Student: The target is a GIY-YIG nuclease family protein from Spongiibacteraceae, possibly just one domain of it. Its sequence is: MTTDTRPWWVYVLLCRDGRTYTGMALNVEARYEAHLSGRGSLFTRINKPVCIVGARQFNTRTEAHREELALKKAGRYWVRRWCRTNPYTQLSSS

The binder is a nanobody, numbered sequentially along its chain, and starts as: QVQLQESGGGLVQAGGSLRLSCAASGRTDILHIMGWFRQAPGKEREFVAAILRITDITKYVDSVKGRFTISRDNSKNTVYLEMNSLKPEDTAVYYCGAGIPIPSGKRLRITMDYWGQGTQVTVSS

Where does it sit?

Tutor: CDR3 pairs with the target's Q90–S92 strand and reaches V50 and C51, while CDR1 and CDR2 meet the surface around L14, R80 and L91. All structures and binding changes here are computed, not measured.

Student: The first round is L108M. This CDR3 leucine rests on the target's C51, T89 and L91, its backbone bonded to Q90 and S92. Would methionine strengthen the grip?

Tutor: No, the predicted grip weakens. Those contacts persist, and binder D56 even gains a salt bridge to target R84. Perhaps branched leucine fits better than flexible methionine.

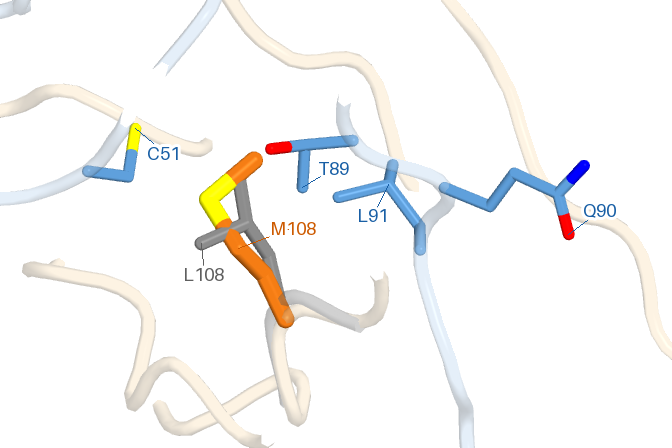
L108M beside target C51, T89, Q90 and L91, with the old side chain gray, the new orange and the target blue. Dashes in these pictures mark polar contacts in a single prediction; some don't hold up in repeat predictions, and the text doesn't count them.

Student: CDR2's K59 lies against target L91. Is the K59D variant a weaker or stronger partner?

Tutor: Apparently neither, by prediction. Aspartate still meets L91, so charge seems unimportant here. We keep the starting design.

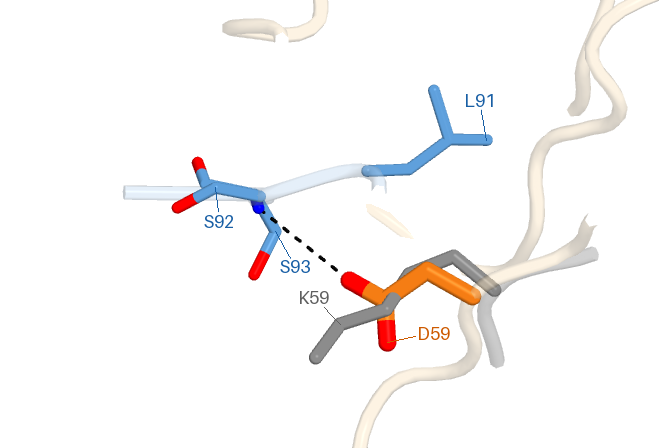
K59D with target L91, S92 and S93.

Student: D29, in CDR1, only grazes the target's D17 and G18. Can D29N be regarded as beneficial?

Tutor: Yes, it is predicted to help, and becomes the running best. Asparagine also makes little contact, but losing a negative charge near D17 may ease repulsion. Binder I33 now reaches target L91 too.

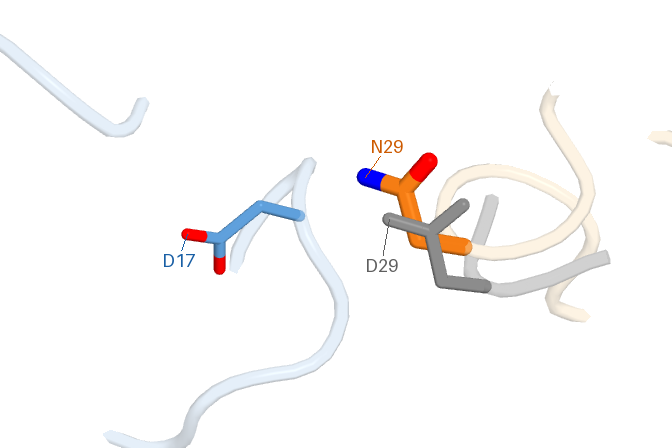
D29N near target D17.

Student: CDR2's I57 contacts target L91, while CDR3's K106 leans on Y88 and bonds to Q90 backbone to backbone. Is complex formation favoured by I57N with K106R?

Tutor: Favoured in the model, so both are carried forward. Arginine keeps lysine's contacts, asparagine only brushes the target, and binder T55 settles against target R84. Neither replacement can be credited alone.

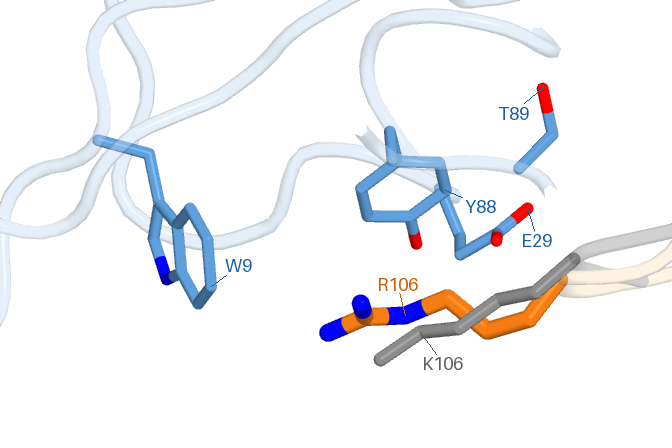
K106R with target W9, E29, Y88 and T89.

Student: P101, in CDR3, sits on target V50. Would P101L tighten the hold?

Tutor: No, predicted binding falls sharply. Leucine still touches V50, but neighbouring contacts shift: binder I100 leaves V50, and P103 trades target C51 for L36. Proline's rigid ring probably helps shape the loop.

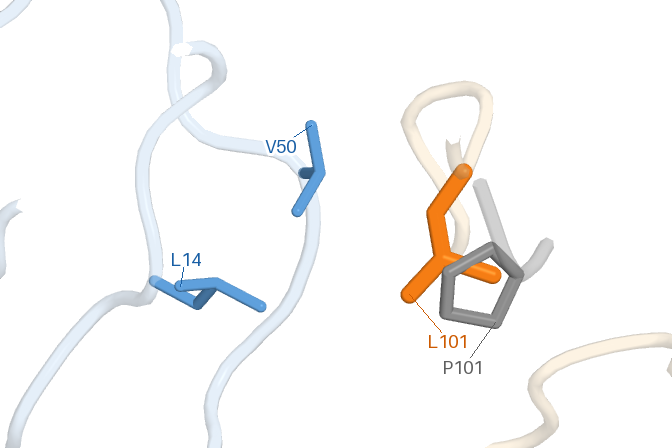
P101L with target L14 and V50.

Student: In CDR2, L52 touches target L91, and I54 touches L14 and R80. Does L52V with I54V make a weaker or stronger partner?

Tutor: Much weaker, the prediction suggests. The valines retain L91 and L14, but position 54 swaps packing against R80 for a backbone hydrogen bond. Shorter side chains may underfill this surface, though either could be responsible.

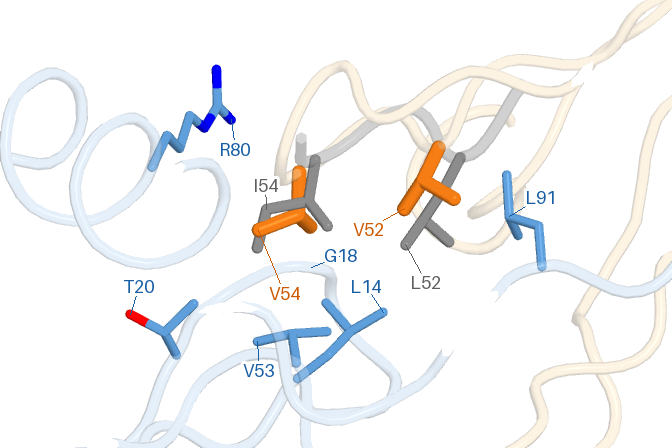
L52V and I54V with target L14, R80 and L91.

Student: Take the same isoleucine, against target L14 and R80. Is I54N beneficial?

Tutor: No, it is modelled as highly detrimental. Asparagine hydrogen-bonds to the backbone of target G18 but gives up both packing contacts. Polar bonding apparently cannot replace a hydrophobic side chain here.

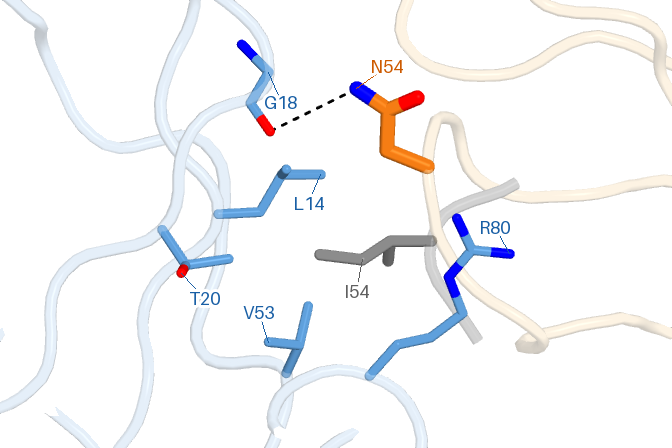
I54N with target L14, G18 and R80.

Student: Binder R106 lies on target Y88, and L108 on C51 and L91, both pairing with the target's backbone. Is the complex favoured or disfavoured by R106E with L108G?

Tutor: Strongly disfavoured in the prediction, with no reliable pose to inspect. Glycine removes a hydrophobic side chain and glutamate might repel target E29, but their effects cannot be separated.

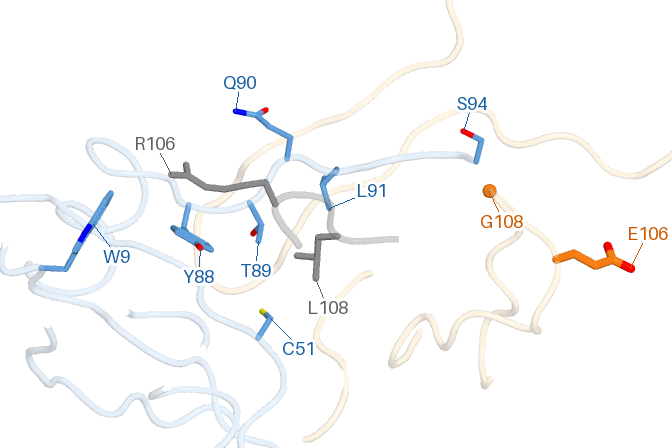
R106E and L108G laid onto the earlier design's pose, with target C51, Y88 and L91.

Student: CDR3's R107 touches and hydrogen-bonds to target S92, next to L108 on C51 and L91. Would R107H with L108G strengthen the grip?

Tutor: No, the computed grip is far weaker. Glycine keeps the backbone pairing but loses the packing, and histidine hardly reaches the target. Pairing alone seems insufficient, though both replacements may contribute.

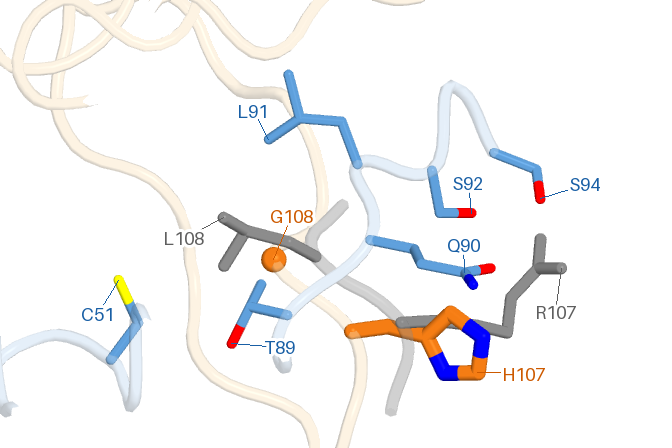
R107H and L108G with target C51, L91 and S92.

Student: P103, in CDR3, meets target C51. Is P103F a weaker or stronger partner?

Tutor: Neither, as modelled, so proline stays. Phenylalanine adds the target's Y32, I52, Y88 and T89. There seems to be room, but more contact brings no clear gain.

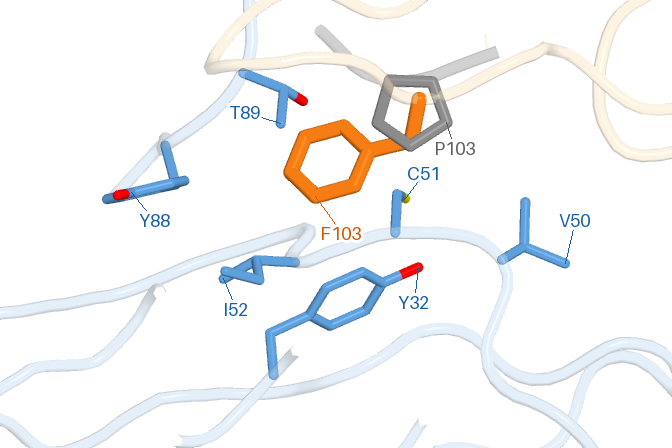
P103F with target Y32, C51, I52, Y88 and T89.

Student: Binder N57 skims target R84, T89 and L91. CDR3's I110 covers L91 and S92, pairing with S92's backbone. Is N57L with I110V beneficial?

Tutor: No, the pair is predicted to be inconsequential and is not kept. Leucine gains packing on Q90 and L91, while valine retains only the backbone bond. Gain and loss may cancel.

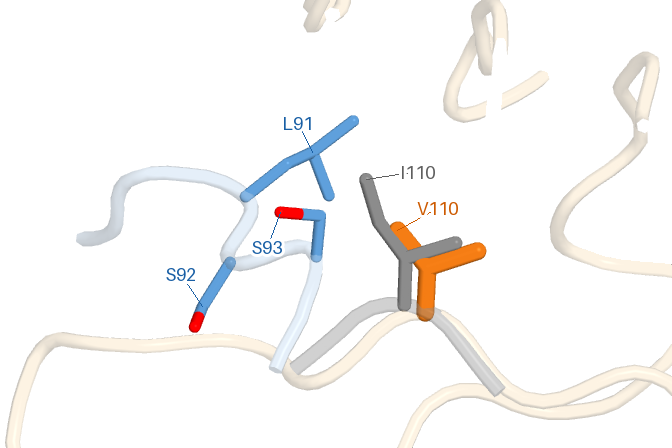
I110V with target L91, S92 and S93.

Student: Binder L108 still rests on target C51 and L91. Does L108R favour or disfavour the complex?

Tutor: It is expected to disfavour it heavily, and no trustworthy pose emerges. A long, charged side chain probably suits this hydrophobic patch poorly.

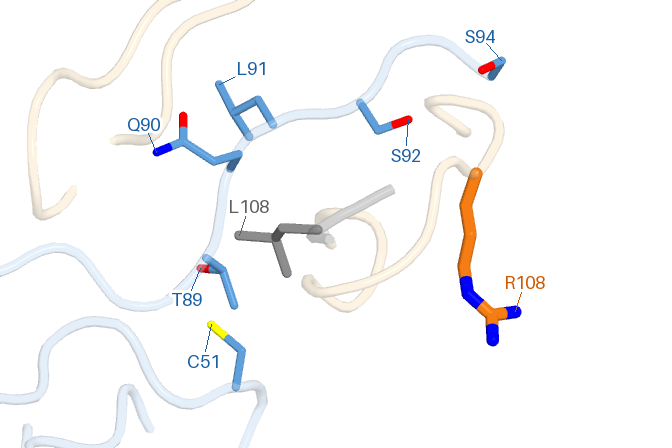
L108R laid onto the earlier design's pose, with target C51, T89 and L91.

Student: G105, in CDR3, scarcely contacts target E29, Y88 and T89. Would G105P strengthen the hold?

Tutor: Yes, it strengthens predicted binding and gives the new running best. Proline nestles against the target's E29, Y32 and I52, with backbone hydrogen bonds to I52 and T89. Binder S104 also bonds to Y32. The ring plausibly adds surface while steadying the loop.

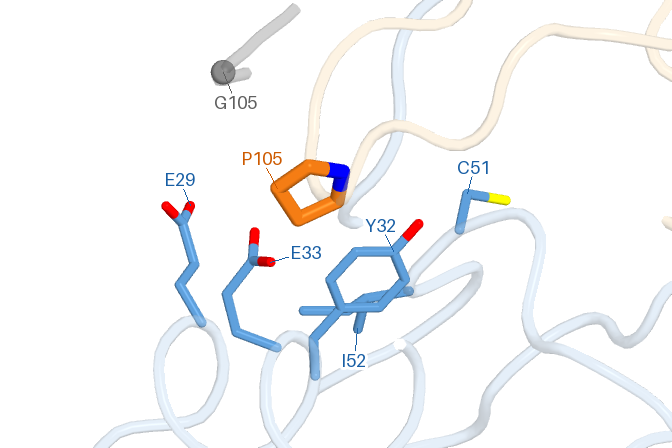
G105P with target E29, Y32 and I52, the old binder laid onto the new pose.

Student: Binder R106 now forms a salt bridge with target E29 and a hydrogen bond with Y88. Is R106K weaker or stronger?

Tutor: Neither, by calculation, so arginine remains. Lysine loses both interactions but keeps the Y88 packing and Q90 backbone bond, which may matter more.

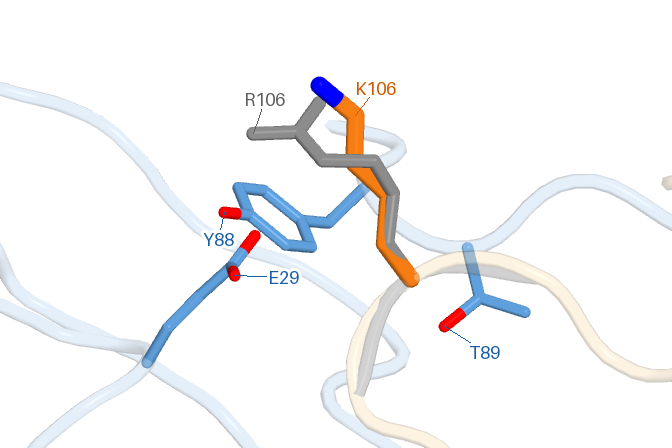
R106K with target E29, Y88 and T89.

Student: In CDR3, L108 now contacts target V50, C51 and T89, and R109 contacts S94. Is L108M with R109H beneficial?

Tutor: No, it is predicted to be detrimental. Methionine exchanges V50 for L91, and histidine keeps S94. This echoes the earlier methionine result, although histidine's share is unknown.

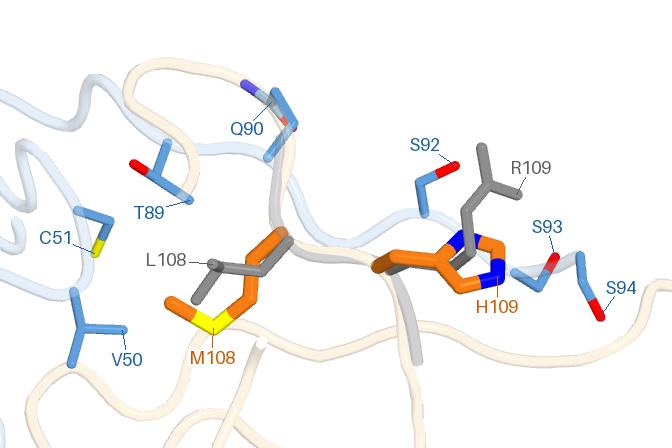
L108M and R109H with target V50, C51, T89 and S94.

Student: Binder L52 lies against target L91. Is complex formation favoured by L52Q?

Tutor: Disfavoured, according to the model. Glutamine still reaches L91, but its polar amide is probably a poorer neighbour for that leucine.

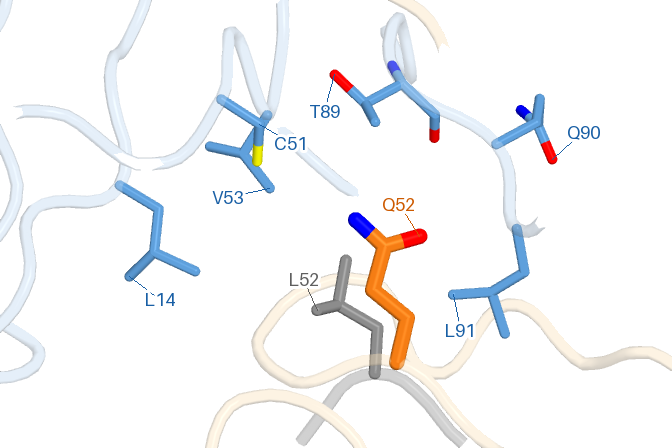
L52Q with target L14, V53 and L91.

Student: CDR1's I33 also touches target L91. Would I33V improve the grip?

Tutor: No, predicted binding stays roughly where it was. Valine keeps the contact, so the extra carbon seems dispensable. The running best is unchanged.

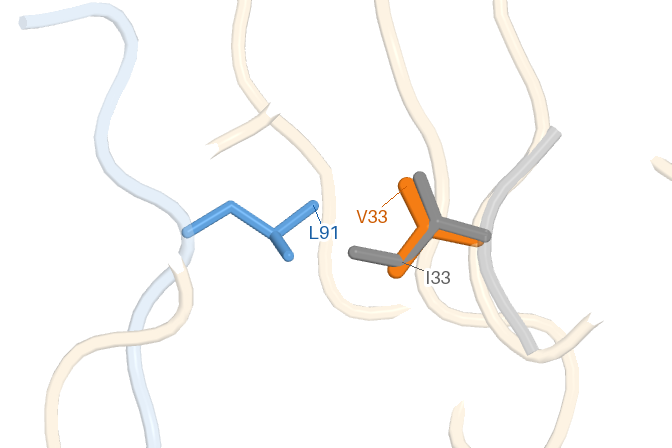
I33V with target L91.

Student: Binder P103 now rests on target L36 and V50. Is P103G a weaker or stronger partner?

Tutor: Weaker, the prediction indicates. Glycine makes only glancing contact, binder P101 leaves V50, and S104 loses its bonds to target Y32 and V50. Since phenylalanine was tolerated earlier, this position may need some bulk or less flexibility than glycine gives.

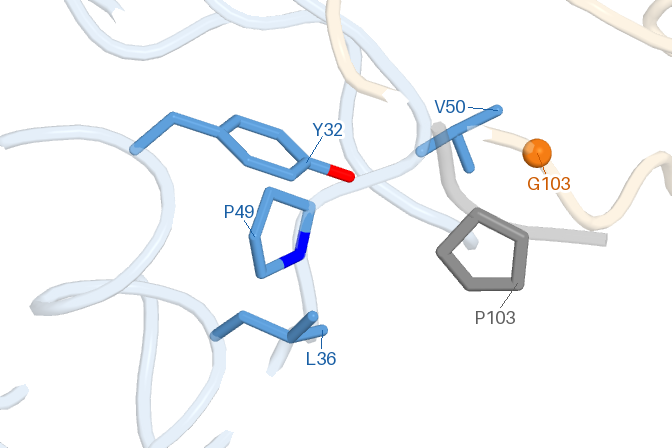
P103G with target Y32, L36, P49 and V50.

Student: Which design is best overall?

Tutor: The one carrying D29N, I57N, G105P and K106R, with a confidently modelled interface and far better predicted binding than the start. Its sequence is: QVQLQESGGGLVQAGGSLRLSCAASGRTNILHIMGWFRQAPGKEREFVAAILRITDNTKYVDSVKGRFTISRDNSKNTVYLEMNSLKPEDTAVYYCGAGIPIPSPRRLRITMDYWGQGTQVTVSS

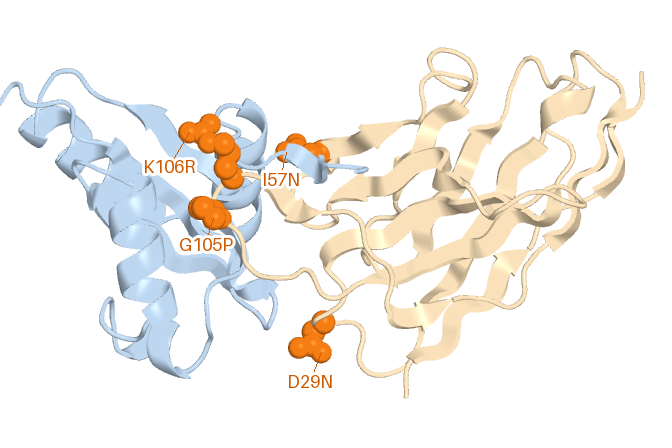
The final complex, target pale blue and binder pale orange, with side chains that differ from the start as orange spheres.

Student: What does this target want from a binder?

Tutor: The predictions favour CDR3 backbone pairing with the target's Q90 and S92, supported by well-fitted hydrophobic side chains. On the binder, that means leucine at 108 against V50 and C51, isoleucine at 54 against L14 and R80, and leucine at 52 against L91. They also favour prolines at 101 and 105, something larger than glycine at 103, and neutral asparagine over aspartate at 29.

Binder positions 33, 59 and 106 tolerate valine, aspartate and lysine respectively. The predictions argue against polar replacements at 52 or 54, shortening both together, and methionine, arginine or probably glycine at 108.